# Nanobody replacements against a Martelella MarR family regulator

The target was a MarR family transcriptional regulator from Martelella.

Target sequence: MSAAAVTLFDKPAVAAPRSALTAAQREALRHVHTYRRHRNTLTGGWYLGPKFFKRATIAALVREGLVRREKNTIAGKDYRLELTMAGIMALEKLEKPDAR

Starting nanobody, numbered sequentially along the chain: QVQLVETGGGLVQAGGSLRLSCAASGRTISDYYIAWFRQAPGTEREFVALITPSRLTNYADSVKGRFVISRDNDKNMAYLQMNSLKSEDTAIYYCGALDSSVLADFRLPSSYAYWGQGTQVTVSS

Co-folded model of the target and the binder:
Amino acid sequence: MSAAAVTLFDKPAVAAPRSALTAAQREALRHVHTYRRHRNTLTGGWYLGPKFFKRATIAALVREGLVRREKNTIAGKDYRLELTMAGIMALEKLEKPDAR
Amino acid sequence: QVQLVETGGGLVQAGGSLRLSCAASGRTISDYYIAWFRQAPGTEREFVALITPSRLTNYADSVKGRFVISRDNDKNMAYLQMNSLKSEDTAIYYCGALDSSVLADFRLPSSYAYWGQGTQVTVSS
Repeated sequence: MSAAAVTLFDKPAVAAPRSALTAAQREALRHVHTYRRHRNTLTGGWYLGPKFFKRATIAALVREGLVRREKNTIAGKDYRLELTMAGIMALEKLEKPDAR
Repeated sequence: QVQLVETGGGLVQAGGSLRLSCAASGRTISDYYIAWFRQAPGTEREFVALITPSRLTNYADSVKGRFVISRDNDKNMAYLQMNSLKSEDTAIYYCGALDSSVLADFRLPSSYAYWGQGTQVTVSS
């Protein structure tokens, strides 16, 4: 593995997301991918489709490098959330049916 | 060993659509990330789209909203539906396979162990 790949993939949230993330964080990660409609609120929380997630939940996903904010072309202030490469890999592990 | 063969390329007018197929043999692709890359003359292979075993997808910014990747594990196939084609989409398109158990940057061509020979897509304006 390259040094960059090792540092990214050594993070517990990428290597073992079921145990490293809270239930709210895992659900938020899935909602970022599942729903196109994202809305950031004044308190910093997010609606991801029909469900609200607290600022702390989303901030943790950003801090772990699983999610990033992207500027929306509408109004320039509306950010969408997008799964990073690490986020896709983590969510893939969560989607596998062979969870113990 | 996984063998991959791309089909569906051709000449199409700008604004048109094409559907590329990636047929796999030798092994089922059910545990593989399948990706499409493309290469225009004088450039390096560029990531286009990825689909995971669980059907999560990722797209290059240049194709978001226009291209749709899919897979059919029962037929050992992956597909790239290309809509609203532009002249800058002209390239040879390759499908690649990466074992999902391998921790690698899926947007880099060097991460992929298996490749097809490619299919030419030409978009006339």

All structures and outcomes described here were computed by a predictive model, and binding was never measured.

## p.Leu56Asn

The CDR2 mutant p.Leu56Asn was predicted to bind far worse than the starting nanobody, which remained the parent sequence. Binder Leu56 had rested against the target's helical residues His33, Leu91 and Glu92, whereas the mutant could not be placed reliably on the target. Asparagine is close to leucine in size but polar, so the loss probably reflected a need for a nonpolar side chain here.

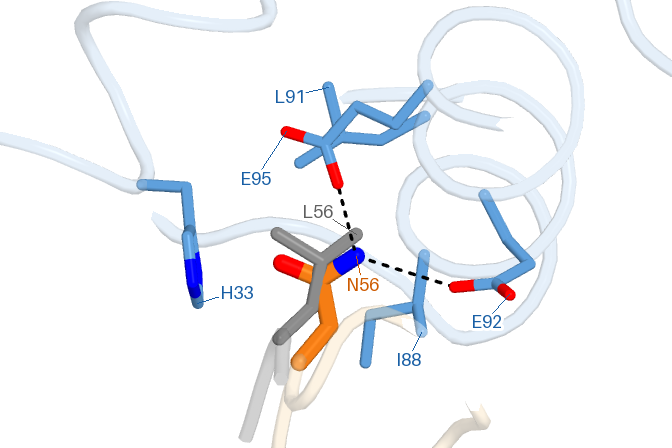
The p.Leu56Asn site, with the old side chain in gray, the new one in orange and target His33, Ile88, Leu91, Glu92 and Glu95 in blue. Here and below, any dashes link polar atoms that lie close in one sampled model; only those that persist from model to model count as bonds in the text.

## p.Thr52Arg, p.Ser54Asp and p.Ser100Arg

Combining p.Thr52Arg and p.Ser54Asp in CDR2 with p.Ser100Arg in CDR3 made predicted binding much worse. In the parent sequence, Thr52 and Ser54 hydrogen-bonded to target Glu92, and Ser100 to target Lys96. No dependable complex emerged for the mutant. Its Asp54 may have been repelled by target Glu92 and Glu95, and its Arg100 by target Lys96, but these effects were not separated.

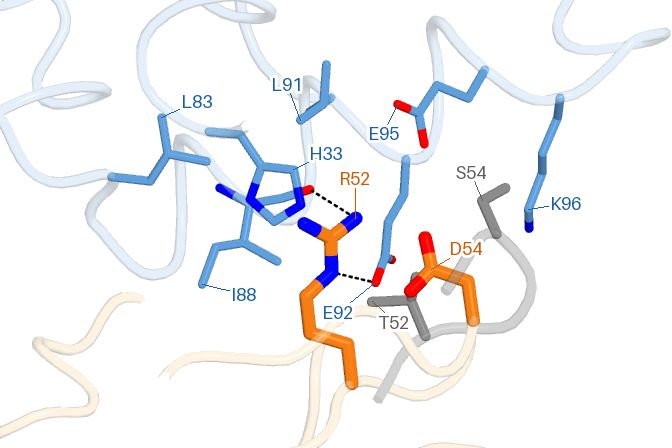
The p.Thr52Arg and p.Ser54Asp replacements, with target residues including Glu92, Glu95 and Lys96.

## p.Ser100Ala

With p.Ser100Ala in CDR3, the nanobody was predicted to bind about as well as the parent sequence, which was kept. Removing the serine hydroxyl removed the hydrogen bond to Lys96 in a target loop, and alanine made no lasting contact. That bond apparently contributed little, as is common where water can replace a polar partner.

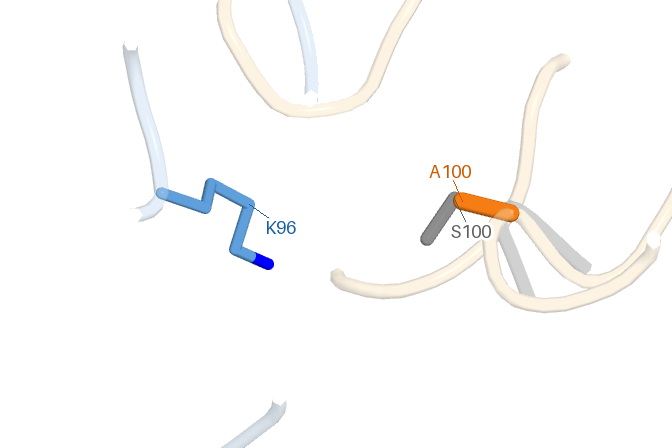
The p.Ser100Ala replacement and target Lys96.

## p.Asn58Tyr

The CDR2 mutant p.Asn58Tyr was predicted to bind better and became the parent sequence. Binder Asn58 had only grazed target Leu83 and Ile88, while tyrosine lay against target Thr84 and Ile88, where a loop led into a helix. The larger aromatic side chain probably covered nonpolar surface that asparagine could hardly reach.

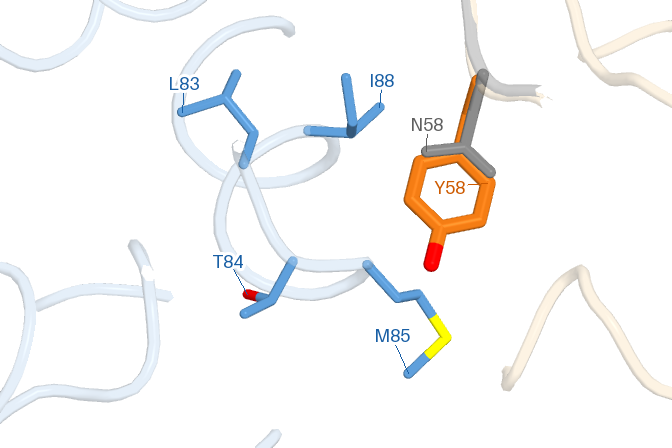
The p.Asn58Tyr replacement with target Leu83, Thr84, Met85 and Ile88.

## p.Pro53Val

Introducing p.Pro53Val into CDR2 gave a mutant predicted to bind far worse than the new parent sequence. Proline had sat against target Glu92, and with valine the binding arrangement became uncertain. Because proline restricts the backbone, it may have held the neighboring binder residues Thr52 and Ser54 in position for their hydrogen bonds.

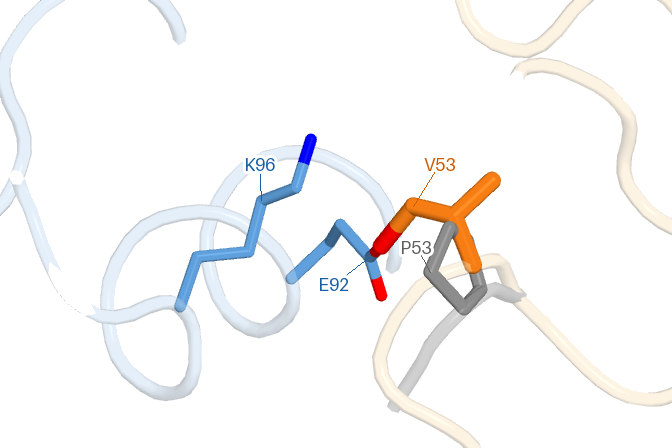
The p.Pro53Val replacement with target Glu92 and Lys96.

## p.Leu56Trp

The CDR2 mutant p.Leu56Trp was predicted to bind worse and was dropped. Tryptophan kept leucine's contacts with target His33, Leu91 and Glu92 and also reached Ile88 and Glu95, so lost contacts did not explain the result. The bulky, rigid ring may have fitted this helical surface less comfortably than leucine did.

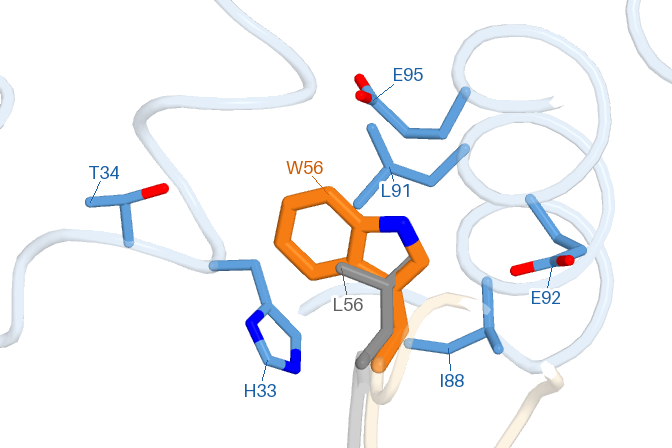
The p.Leu56Trp replacement among target His33, Thr34, Ile88, Leu91, Glu92 and Glu95.

## p.Tyr112Met

The CDR3 replacement p.Tyr112Met left predicted binding essentially unchanged and was not retained. Neither tyrosine nor methionine made steady contact with the target, consistent with a position outside the interface.

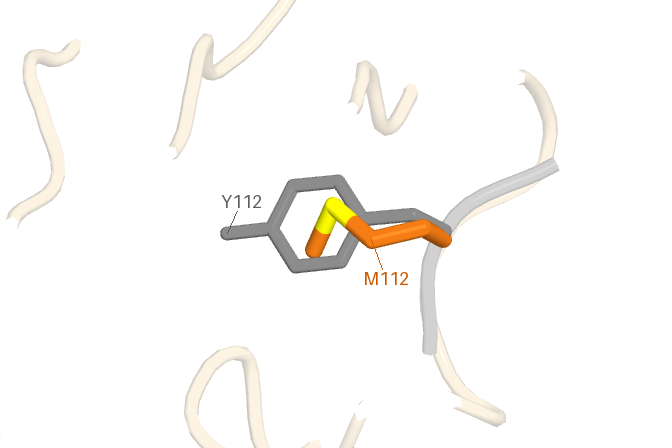
The p.Tyr112Met replacement, with no target residue near enough to draw.

## p.Ala113Gly

At the next CDR3 position, p.Ala113Gly was predicted to bind much like the parent sequence, which again stayed in place. Neither residue engaged the target, and any flexibility added by glycine seemed to matter little.

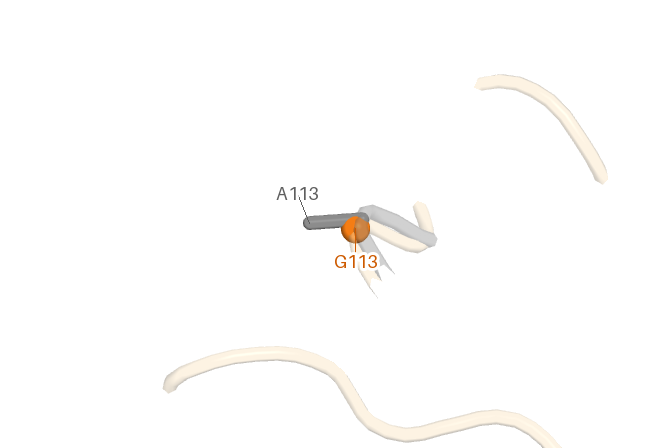
The p.Ala113Gly replacement, with no target residue within drawing range.

## p.Tyr33Phe, p.Pro53Thr and p.Thr57Lys

A mutant carrying p.Tyr33Phe in CDR1 with p.Pro53Thr and p.Thr57Lys in CDR2 was predicted to bind far worse. Binder Tyr33 and Pro53 had both leaned on target Glu92, while Thr57 had brushed target His33 and Ile88. The model found no convincing placement for the mutant. Losing proline was a plausible cause, given the result for p.Pro53Val, although the other replacements could have contributed.

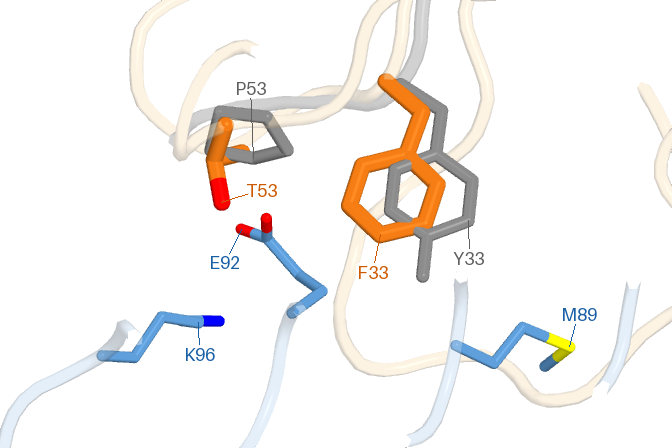
The p.Tyr33Phe and p.Pro53Thr replacements laid onto the parent's pose, with target Met89, Glu92 and Lys96.

## p.Asp105Gly

Predicted binding became much worse with p.Asp105Gly in CDR3. Aspartate had packed against target Met85, and the glycine mutant was positioned too uncertainly for its contacts to be read. Since the aspartate had formed no salt bridge with the target, lost packing or a looser CDR3 seemed the likelier explanation.

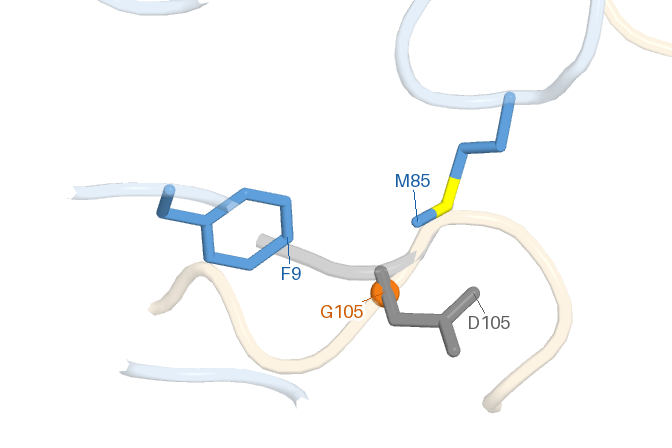
The p.Asp105Gly replacement laid onto the parent's pose, with target Phe9 and Met85.

## p.Phe106Trp

The CDR3 mutant p.Phe106Trp was predicted to bind worse than the parent sequence. Phenylalanine had covered a hydrophobic patch formed by Met85, Ile88 and Met89 on a target helix. Tryptophan stayed against Met85 and Ile88 but lost Met89, suggesting that the larger ring could not settle on the patch in the same way.

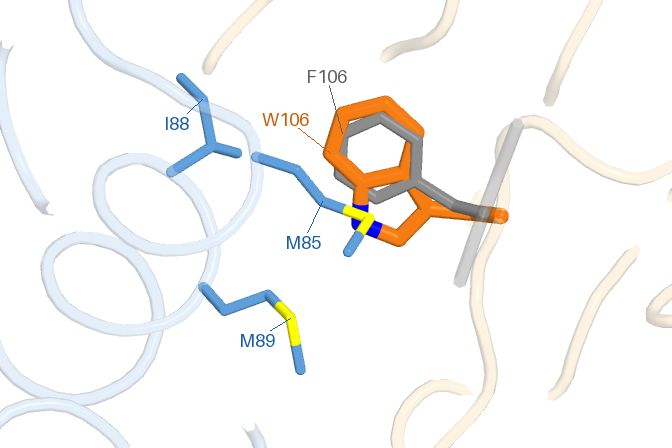
The p.Phe106Trp replacement with target Met85, Ile88 and Met89.

## p.Tyr33Phe, p.Pro53Val and p.Ala104Thr

With p.Tyr33Phe, p.Pro53Val and p.Ala104Thr, one in each CDR, the nanobody was predicted to bind far worse. In the parent sequence, Tyr33 and Pro53 contacted target Glu92, and Ala104 lightly touched target Phe9 and Met89. The mutant yielded no trustworthy complex. On its own, p.Pro53Val had caused a similarly large loss, so it could have accounted for this one.

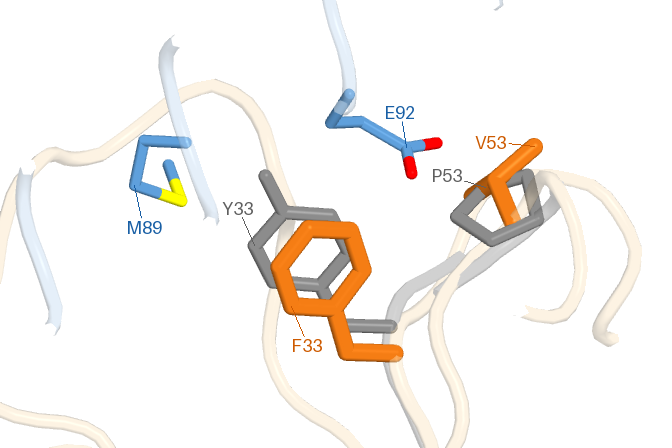
The p.Tyr33Phe and p.Pro53Val replacements with target Met89 and Glu92.

## p.Tyr33Phe, p.Ala104Thr and p.Phe106Pro

The mutant combining p.Tyr33Phe in CDR1 with p.Ala104Thr and p.Phe106Pro in CDR3 was predicted to bind better. It became the parent sequence, still carrying Tyr58.

Without its hydroxyl, the binder's ring at position 33 exchanged target Glu92 for Met89, a natural partner for a nonpolar side chain. Binder Thr104 only skimmed target Ala5, Leu8, Phe9 and Met89, remaining as peripheral as alanine had been. Binder Pro106 kept phenylalanine's contacts with target Met85 and Met89 but gave up Ile88. Elsewhere, binder Leu50 and Arg107 came to rest on target Met85, while binder Asp105 moved from Met85 to target Leu8.

The compact proline may have reshaped CDR3 and let other residues close around Met85. None of the three replacements was tested alone, however, so the gain belonged to the combination.

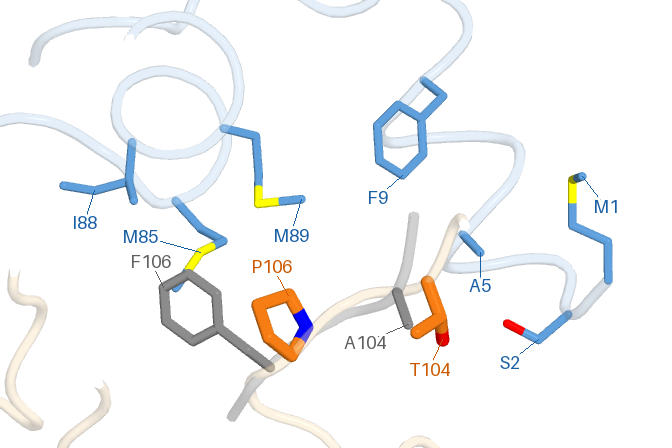
The p.Phe106Pro and p.Ala104Thr replacements, with target residues including Ala5, Phe9, Met85, Ile88 and Met89.

## p.Leu103Val

The CDR3 mutant p.Leu103Val was predicted to bind on a par with the new parent sequence and was not carried forward. Both leucine and valine packed against target Phe9, which suggested that either branched hydrophobic side chain could serve beside this ring.

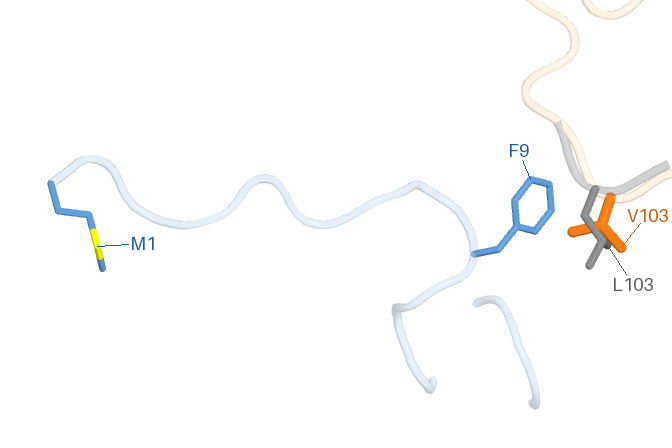
The p.Leu103Val replacement with target Met1 and Phe9.

## p.Phe33Gly, p.Ser54Gly and p.Thr104Ser

Together, p.Phe33Gly, p.Ser54Gly and p.Thr104Ser, spread across the three CDRs, made predicted binding far worse. Binder Phe33 had lain against target Met89, Ser54 had hydrogen-bonded to target Glu92 and touched Glu95, and Thr104 had made only glancing contacts. How the mutant would sit on the target was unresolved. The glycines removed a ring and a hydroxyl from the interface and may also have loosened their loops, though no single cause was isolated.

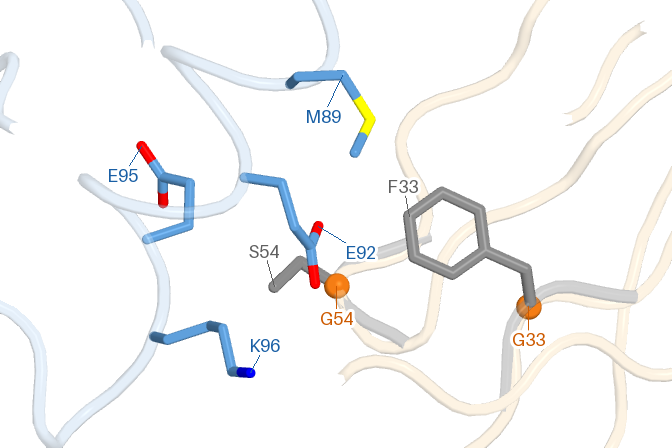
The p.Ser54Gly and p.Phe33Gly replacements laid onto the parent's pose, with target Met89, Glu92, Glu95 and Lys96.

## p.Phe33Leu, p.Leu103Val and p.Asp105Lys

A mutant with p.Phe33Leu in CDR1 and p.Leu103Val and p.Asp105Lys in CDR3 was predicted to bind much worse. Binder Leu33 still met target Met89, and binder Phe47 gained contact with Met85. However, binder Val103 now only grazed target Phe9 and Lys93, and Lys105 lost aspartate's contact with target Leu8 without finding another. Because p.Leu103Val alone had been neutral, the loss probably arose from the charge reversal at position 105, the missing ring at position 33 or an interplay among the replacements.

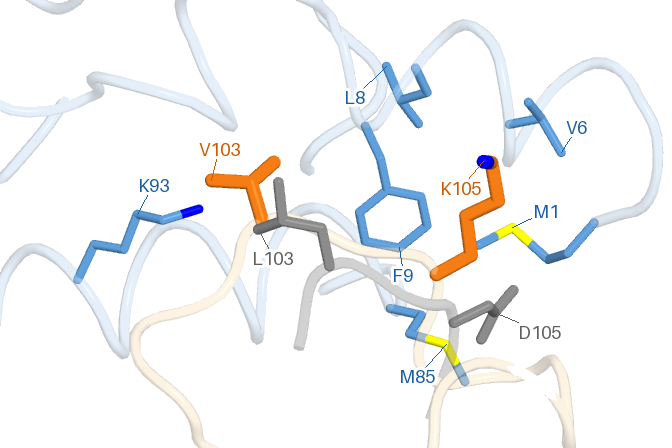
The p.Leu103Val and p.Asp105Lys replacements, with target residues including Leu8, Phe9, Met85 and Lys93.

## p.Phe33Asp, p.Pro53Val and p.Arg107Gly

With p.Phe33Asp in CDR1, p.Pro53Val in CDR2 and p.Arg107Gly in CDR3, the nanobody was predicted to bind far worse. Where binder Phe33 had packed against target Met89, aspartate brought a negative charge close to target Glu92. Binder Val53 met target Lys96 in place of proline's light touch on Glu92, and Gly107 kept only a trace of arginine's contact with target Met85.

The nanobody also shifted, bringing its Phe47 onto target Met85 and its Pro106 onto target Phe9. Its Leu50, Leu103 and Asp105 parted from target Met85, Phe9 and Leu8, respectively. Charge repulsion, an altered CDR2 shape and lost packing could all have contributed.

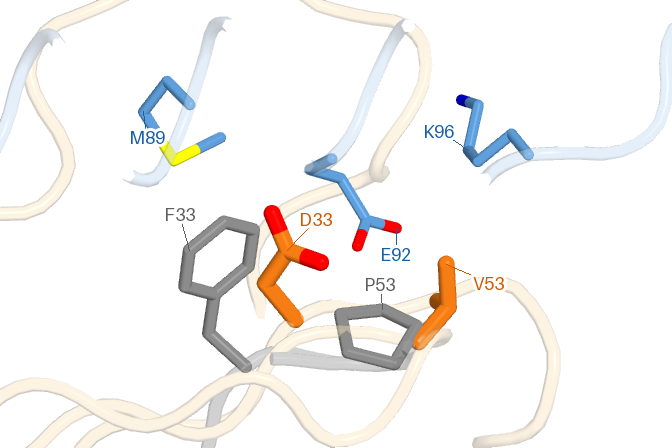
The p.Phe33Asp and p.Pro53Val replacements with target Met89, Glu92 and Lys96.

## The final design and what the predictions favored

The best design carried p.Tyr33Phe, p.Asn58Tyr, p.Ala104Thr and p.Phe106Pro. It was predicted to bind far better than the starting nanobody, although its interface was modelled with only moderate confidence.

Final sequence: QVQLVETGGGLVQAGGSLRLSCAASGRTISDYFIAWFRQAPGTEREFVALITPSRLTYYADSVKGRFVISRDNDKNMAYLQMNSLKSEDTAIYYCGALDSSVLTDPRLPSSYAYWGQGTQVTVSS

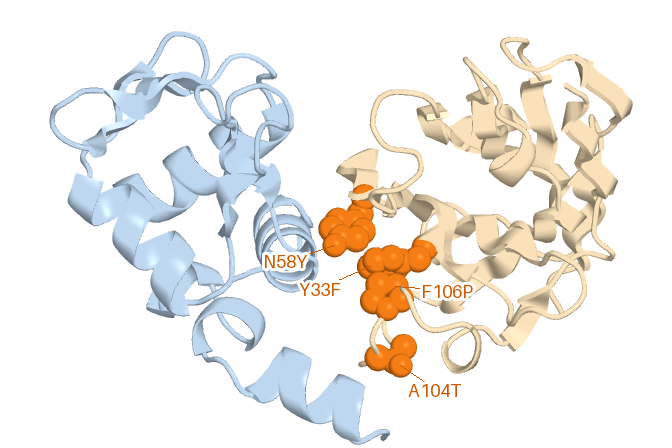
The whole final complex, with the target in pale blue, the binder in pale orange and the side chains that differ from the start as orange spheres.

The predictions favored a binder that covered the target's hydrophobic Met85, Ile88 and Met89, here using Phe33, Leu50, Leu56, Tyr58, Pro106 and Arg107. Tyrosine at binder position 58 was the only gain traced to a single replacement, while Phe33, Thr104 and Pro106 were favored as a set. Position 56 did best with a medium-sized nonpolar side chain, and position 103 accepted leucine or valine against target Phe9.

On the polar side, the favored design kept small hydroxyl side chains at binder positions 52 and 54 for target Glu92, with proline between them, and aspartate at position 105. Framework Asp61 and Lys64 formed salt bridges with target Arg68 and Glu82, respectively, though each also lay near a like charge and neither was varied. Binder positions 100, 112 and 113 tolerated the single replacements tried.

The predictions argued against losing binder Pro53 or Asp105, placing asparagine at position 56, or using tryptophan at position 56 or 106. They also disfavored combinations that removed the ring at binder position 33 or introduced acidic side chains beside target Glu92.